Tuning a minibinder against FlaF, variant by variant

The target is the flagellar protein FlaF from an unclassified Hyphomicrobiales bacterium: MSYGVSAYSKAKTTAELSPRELEATLLMKGAAKLESVKRDWDVRKGMDDALAYNRKLWTILVTSATDPTNPLPRKAKEDFGKLGVFVLQSLISLAAEPKIEQVNRLIEINATVASGLRN

The starting binder has 91 residues: MEKFDFFEELLELAEKESESKGESPEEAVEVMLEEYREKTEDESEEEKEERMEELVAQVAEELREFPLSKKSYEDLSPRQKKHYERLEALL

Computed backbone of the complex, before any changes:
């Protein structure tokens, strides 16, 4: 079975990352995309991409946390869910009305959650 | 019901949508967002942000303390492996 297991593993370029490291890496990537938009706030180059990426990311994180097979304690699931819907609504609001202060908050949220995931 | 306000209801709704549909995390999350908007429509942005500053720190601490977060891919449930694979596609 080593070939079959190897082939399955090789289909995932980052299957070597622990789930926490993958999540933290993606959160930091989301923060970096948002930070990049701030370079020229009048133009906001990359805003659509930053918002779409972070919306996809946080959708997966929320659905993972609310999955019954996720062994996180109930309180942690609730707190994460509260945070996640706030983030998702903020991303939607930013698409309609860009606000640099809200971009800064989302950068900090991504980084803080990533820090919790990484020890 | 101050201890378990609408956010407990949001979690229950998300779990129900995830189980009953099983295939569309976007649909489950959209239901949660609609409920969130309804339950928070009378809050100012300052009120929301104040609540979230404390919540972010608390979530980060809860994640640090929970051992499952340090598990490998092989230890995940089949459904959690699907979530991992969706995340990997974002790299």
């Amino acid at each position: 079975m080593s070939y079959g297991v190897s082939a399955y593993s090789k289909a995932k370029t980052t299957a070597e990352l622990s789930p926490r490291e993958l999540e933290a890496t993606l959160l930091m990537k989301g923060a970096a995309k948002l930070e990049s938009v701030k370079r020229d706030w009048d133009v906001r180059k990359g805003m659509d991409d930053a918002l779409a990426y972070n919306r996809k990311l946080w959708t997966i994180l929320v659905t993972s946390a609310t999955d019954p097979t996720n062994p996180l304690p109930r309180k942690a699931k609730e707190d994460f869910g509260k945070l996640g819907v706030f983030v998702l609504q903020s991303l939607i609001s930013l698409a309609a009305e860009p606000k640099i202060e809200q971009v800064n908050r989302l950068i900090e949220i991504n980084a803080t959650v990533a820090s919790g995931l990484r020890n | 019901m101050e201890k378990f306000d609408f956010f407990e209801e949001l979690l229950e709704l998300a779990e129900k949508e995830s189980e009953s549909k099983g295939e569309s995390p976007e649909e489950a999350v959209e239901v949660m967002l609609e409920e969130y908007r309804e339950k928070t429509e009378d809050e100012s942005e300052e009120e929301k942000e104040e609540r979230m500053e404390e919540l972010v720190a608390q979530v980060a601490e809860e994640l640090r303390e929970f051992p499952l977060s340090k598990k490998s891919y092989e230890d995940l449930s089949p459904r959690q492996k699907k979530h991992y694979e969706r995340l990997e596609a974002l790299l």

The site is mostly helical. The binder's first two helices lie along the target's T59 to T66 and R74 to Q89. Its third covers a greasy patch around the target's F80, L83 and I109, and its fourth reaches the target's L22, L26 and I60.

All structures and binding effects here are computed, not measured. Each variant is built on the working design, the best so far, and compared with it.

Does L11->F make this a better or a worse binder? Result: neither; predicted binding stays comparable. In the binder's first helix, leucine rests against the target's T66, R74 and K77. Phenylalanine also reaches A65 and E78, but the extra coverage brings no advantage, so leucine stays.

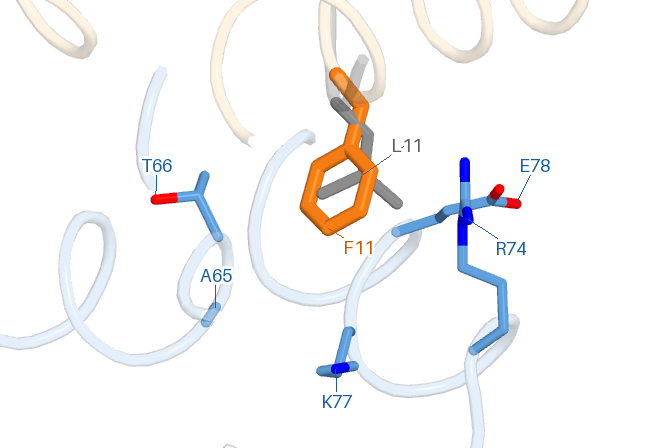
L11->F beside the target's A65, T66, R74, K77 and E78, with the old side chain gray, the new one orange and target residues blue. Dashes in these pictures mark polar contacts in a single prediction; the text counts only contacts that most of the models share.

Does E85->Q/E88->K compromise recognition of the target? Result: no, predicted recognition is unaffected. Both sit in the binder's fourth helix. Position 85 has no steady partner either way, while 88 trades contact with the target's K12 for a brush with L22. Neither mutation is kept.

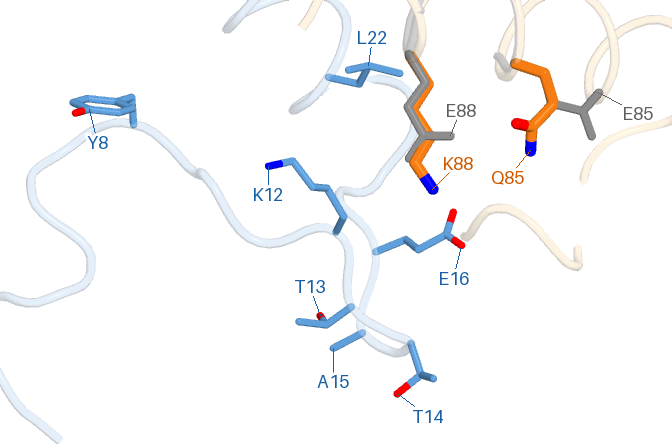
E85->Q/E88->K near the target's K12, T14, A15 and L22.

Weaker or stronger: the binder with V29->M? Result: weaker, by prediction. Valine, in the second helix, fits against the target's T59 and V62. Methionine keeps V62 but swaps T59 for L88. The binder also loses its E15 salt bridge to the target's R74 and its R37 hydrogen bond to Q89, suggesting that the longer side chain unsettles the helices. Valine stays.

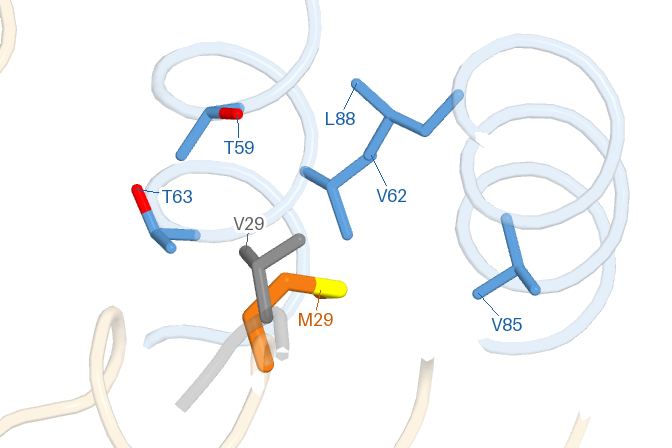
V29->M with the target's T59, V62 and L88.

Is the binder better or worse with F7->A? Result: a better binder, as modelled. Phenylalanine at the start of the first helix touches only the target's K82. Alanine touches both E78 and K82, and the binder's F6 and L10 now reach K82 too. Removing the ring probably lets this end settle closer. The variant becomes the working design.

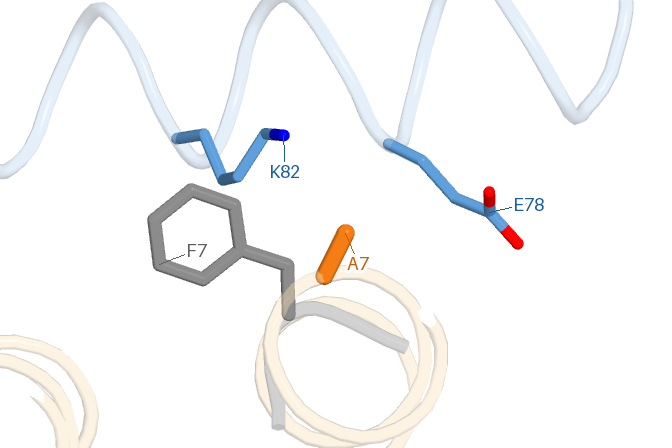
F7->A with the target's E78 and K82.

Is recognition compromised by L68->G? Result: no, the prediction is unchanged. This binder loop position has no steady target contact with either residue. A salt bridge appears between the binder's E53 and the target's R105, but with no overall benefit, and leucine is retained.

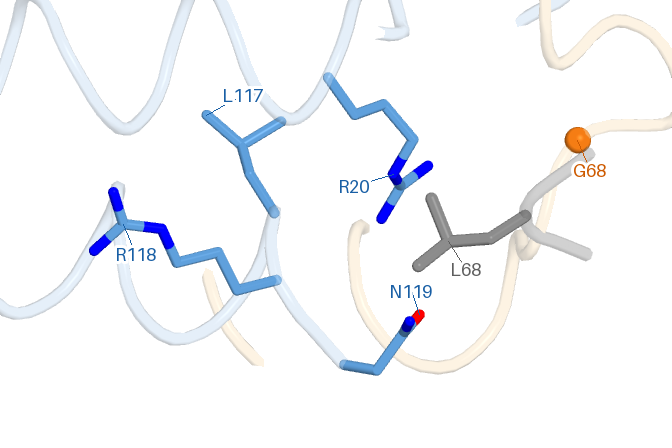
L68->G near the target's R20, L117, R118 and N119.

Weaker or stronger: the binder with E88->K alone? Result: neither, in the model. In the working design, this glutamate hydrogen-bonds to the target's T14. Lysine only grazes T14 and L22, so that bond looks dispensable. The working design is unchanged.

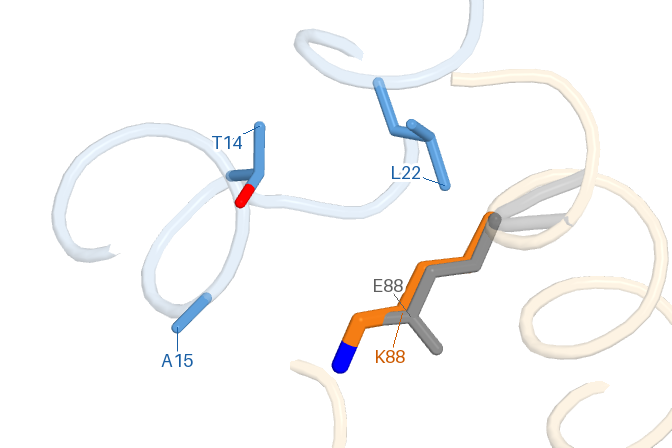
E88->K with the target's T14, A15 and L22.

Would V56->S give a better or a worse binder? Result: predicted binding stays comparable. Valine, in the third helix, meets the target's L83, I109 and T112. The smaller, polar serine gives up T112 but keeps the hydrophobic partners, which apparently suffices. It is not adopted.

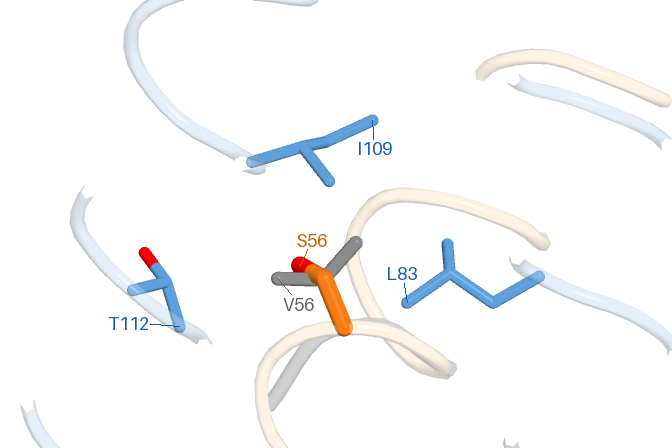
V56->S with the target's L83, I109 and T112.

Does V29->I/R37->F compromise recognition? Result: yes, predicted recognition suffers. In the second helix, isoleucine keeps the target's V62 and gains T63 but loses T59 and L88. Phenylalanine cannot make arginine's hydrogen bond to the target's Q89. Either mutation could be responsible, though the binder's E15 again loses its salt bridge to R74, as it did with a larger residue at 29 before. Both are dropped.

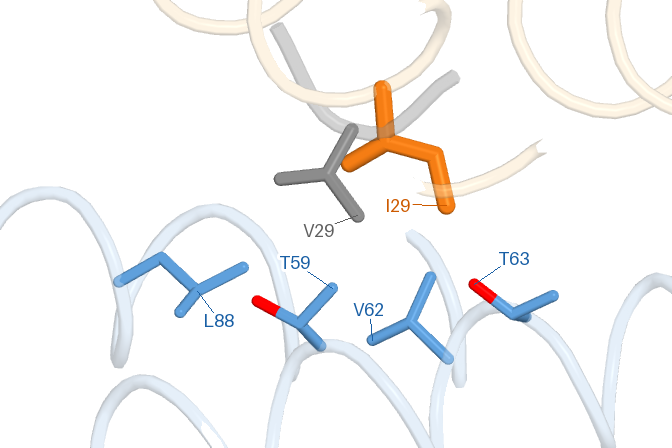
V29->I with the target's T59, V62, T63 and L88.

Weaker or stronger: the binder with S18->H/K70->E? Result: stronger, by prediction. Serine in the first helix hardly reaches the target's D67 and P68. Histidine lies against both, plus T63 and T66, and hydrogen-bonds to T66 and the backbone of T63 and D67. The binder's P25 and M32 gain contacts too. Loop position 70 goes from no steady contact to skimming the target's S18. Histidine is the likelier contributor, though this variant cannot separate them. Both enter the working design.

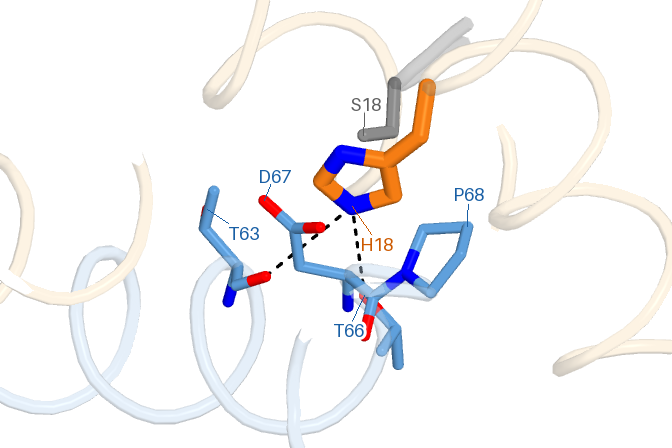
S18->H with the target's T63, T66, D67 and P68.

Does L68->G/K71->Q make a better or a worse binder? Result: neither, as computed. Both are binder loop positions. Glycine brushes the target's R20 where leucine had no steady partner, and glutamine, like lysine, only skirts the target's S18 and P19, now along with P71. Neither is carried forward.

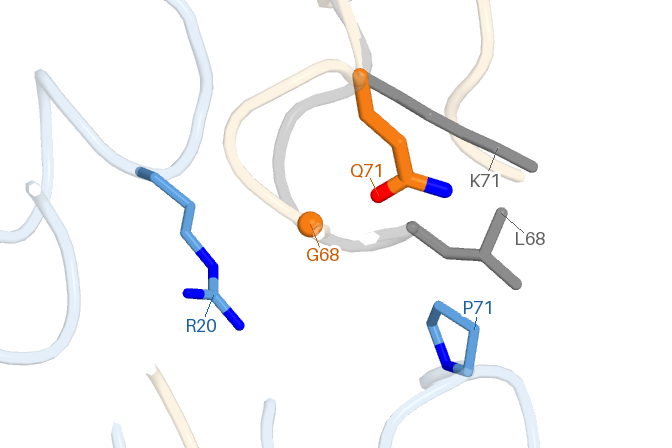
L68->G/K71->Q near the target's R20 and P71.

Does H18->M compromise recognition of the target? Result: yes, modelled recognition is compromised. Methionine still touches the target's T63 and D67, but loses T66, P68 and all of histidine's hydrogen bonds. The recent gains at the binder's P25 and M32 vanish too. Since E70 is still present, this shows that histidine itself matters, probably because its ring both fills the space and offers polar nitrogens. Histidine stays.

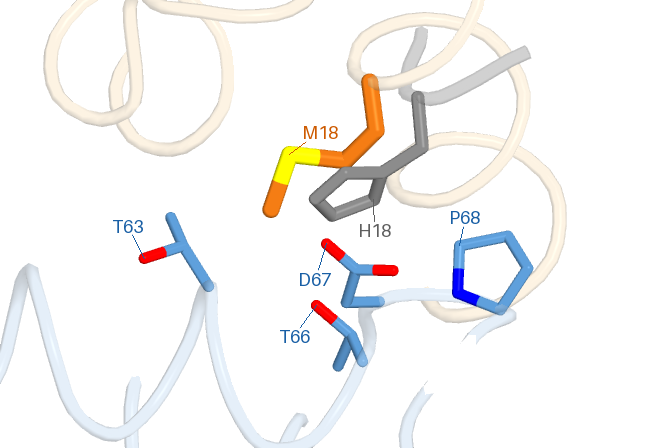
H18->M with the target's T63, T66, D67 and P68.

Weaker or stronger: the binder with V59->L? Result: neither, by prediction. Both side chains in this third-helix position meet the target's D79 and F80, and leucine exchanges L83 for A76. The trade appears even, and valine remains.

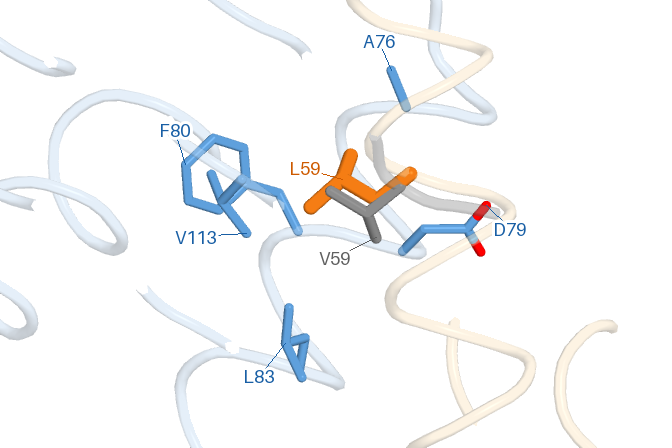
V59->L with the target's A76, D79, F80 and L83.

Is the binder better or worse with V56->S/R64->A? Result: comparable in the model. Serine again lets go of the target's T112. Alanine, at the end of the third helix, loses arginine's hydrogen bond to the target's S115 and its contact with G116, keeping only N119. These contacts seem expendable, but the variant is not adopted.

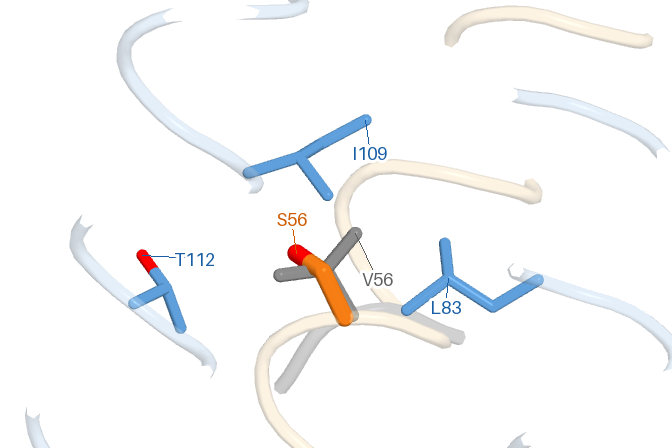
V56->S with the target's L83, I109 and T112.

Is recognition compromised by A7->Y/E62->Q? Result: yes, predicted recognition declines. Tyrosine loses the target's E78, and the binder's F6 and L10 come off K82, much as with the original phenylalanine. In the third helix, glutamine replaces a like-charge approach to the target's D79 with a hydrogen bond, but gives up the salt bridge to K75. The returning ring, the lost charge pair or both may explain the decline. Neither mutation is kept.

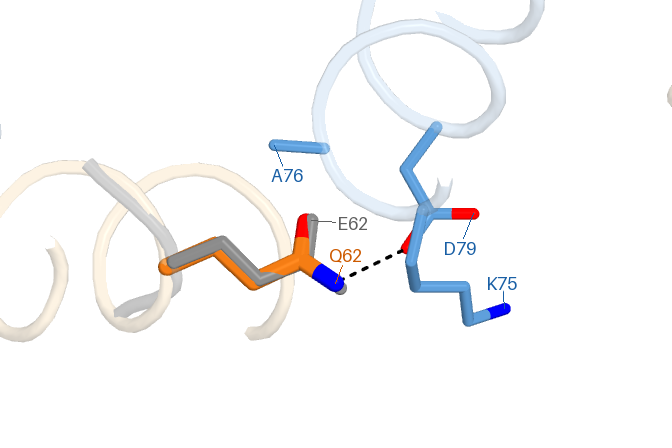
E62->Q with the target's K75, A76 and D79.

Weaker or stronger: the current working design with V56->S alone? Result: neither, as computed. With the binder's H18 and E70 in place, serine still holds the target's L83 and I109 and releases T112. The tolerance is consistent across backgrounds, and valine stays.

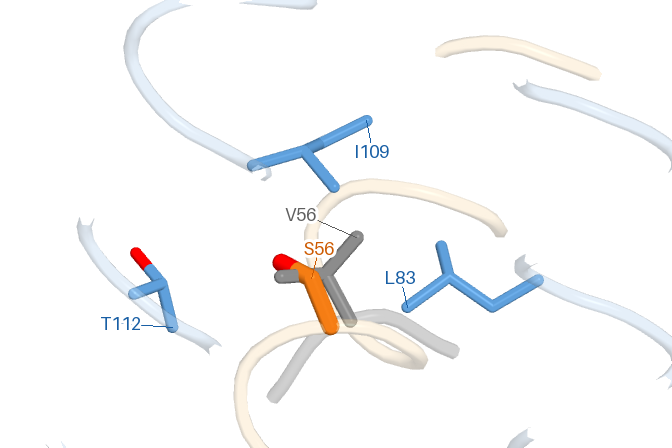
V56->S beside the target's L83, I109 and T112.

Would A57->L give a better or a worse binder? Result: predicted binding stays comparable. Alanine in the third helix has no steady target contact, and leucine just grazes the target's T112. The added bulk seems to find little to cover, so it is left out.

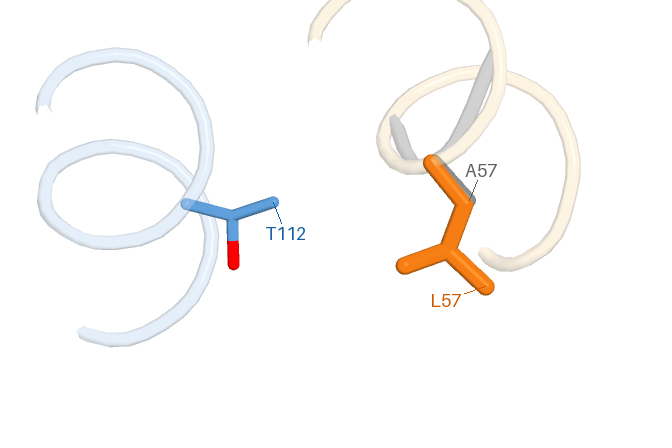
A57->L near the target's T112.

Does F4->P/F6->M compromise recognition? Result: no, modelled recognition is unaffected. Both lie in the binder's N-terminal loop. Position 4 makes no steady contact either way, and methionine at 6 touches the target's K82 more lightly than phenylalanine does. The working design keeps both phenylalanines.

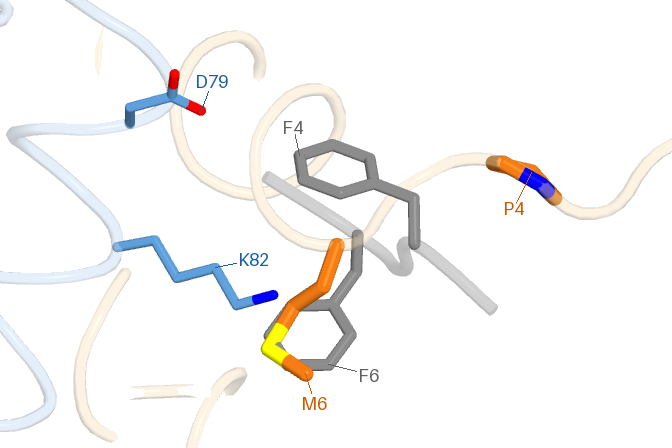
F4->P/F6->M near the target's D79 and K82.

Weaker or stronger: the binder with L76->D/E88->D? Result: weaker, by prediction. Leucine, in the loop before the fourth helix, covers the target's P19, and E88 now hydrogen-bonds to the target's T13, T14 and A15. Neither aspartate makes steady contact, and the binder's S77 loses its hydrogen bond to the target's T69. Lysine was tolerated at 88 in earlier backgrounds, which hints that losing the greasy leucine is the larger cost, but no variant isolates it. Both mutations are dropped.

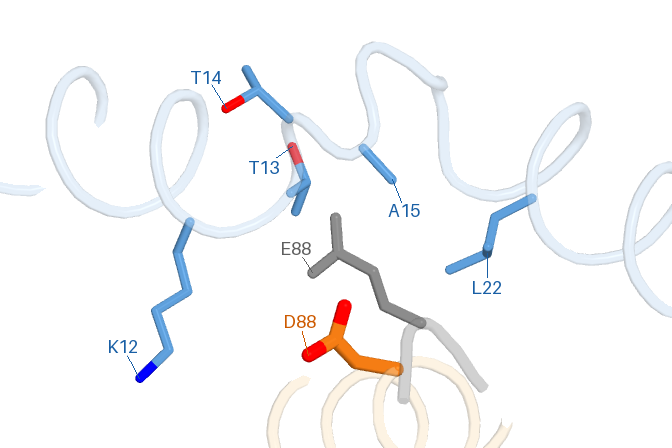
E88->D near the target's T13, T14 and A15.

Does R37->A/L63->F make a better or a worse binder? Result: neither; the prediction stays comparable. Alanine loses the hydrogen bond to the target's Q89. In the third helix, phenylalanine keeps leucine's contacts with the target's L72, G116 and L117 and its backbone bond to R20, while adding F80 and V113. The effects may cancel, or both may be small. Neither mutation is kept.

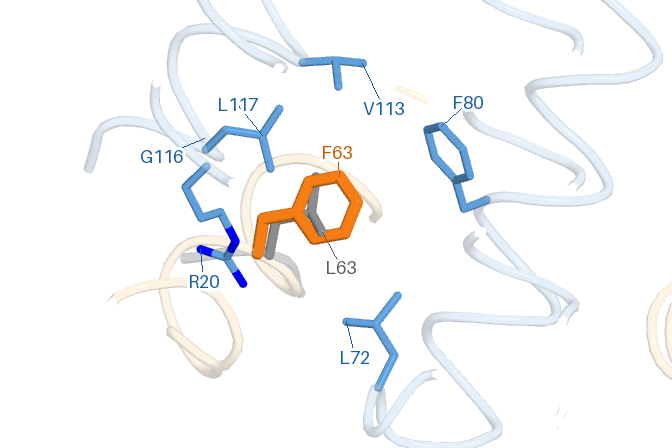
L63->F with the target's R20, L72, F80, V113, G116 and L117.

The best design is F7->A/S18->H/K70->E, which has a confidently modelled interface and is predicted to bind better than the start: MEKFDFAEELLELAEKEHESKGESPEEAVEVMLEEYREKTEDESEEEKEERMEELVAQVAEELREFPLSEKSYEDLSPRQKKHYERLEALL

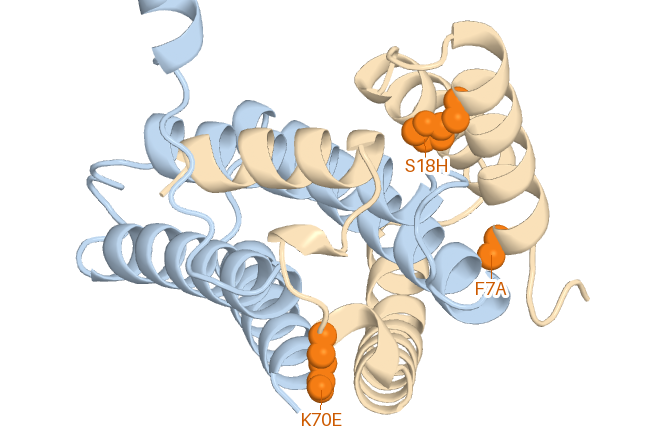
The final complex, with the target pale blue, the binder pale orange and the side chains that differ from the start as orange spheres.

So what does FlaF want from a binder? The predictions favor a small residue at binder position 7, by the target's E78 and K82, and a histidine at 18 to hydrogen-bond around the target's T63 to D67. They favor compact valine at 29, against the target's T59 and V62.

Hydrophobic side chains carry much of the remaining modelled interface. The binder's M32, L33 and Y36 gather around the target's V85; its M52, L55 and V59 around L83; and its Y84, L87, L90 and L91 around L22 and L26. Apart from V59, these go untested. Binder positions 11, 59 and 63 appear to accept larger hydrophobic residues without gain, and 56, 57, 68 and 88 tolerate the single substitutions tried.

The predictions argue against methionine at 18 or 29 and a bulky ring at 7. More tentatively, since the evidence comes from paired mutations, they favor keeping the binder's L76 on the target's P19 and its E62 paired with the target's K75.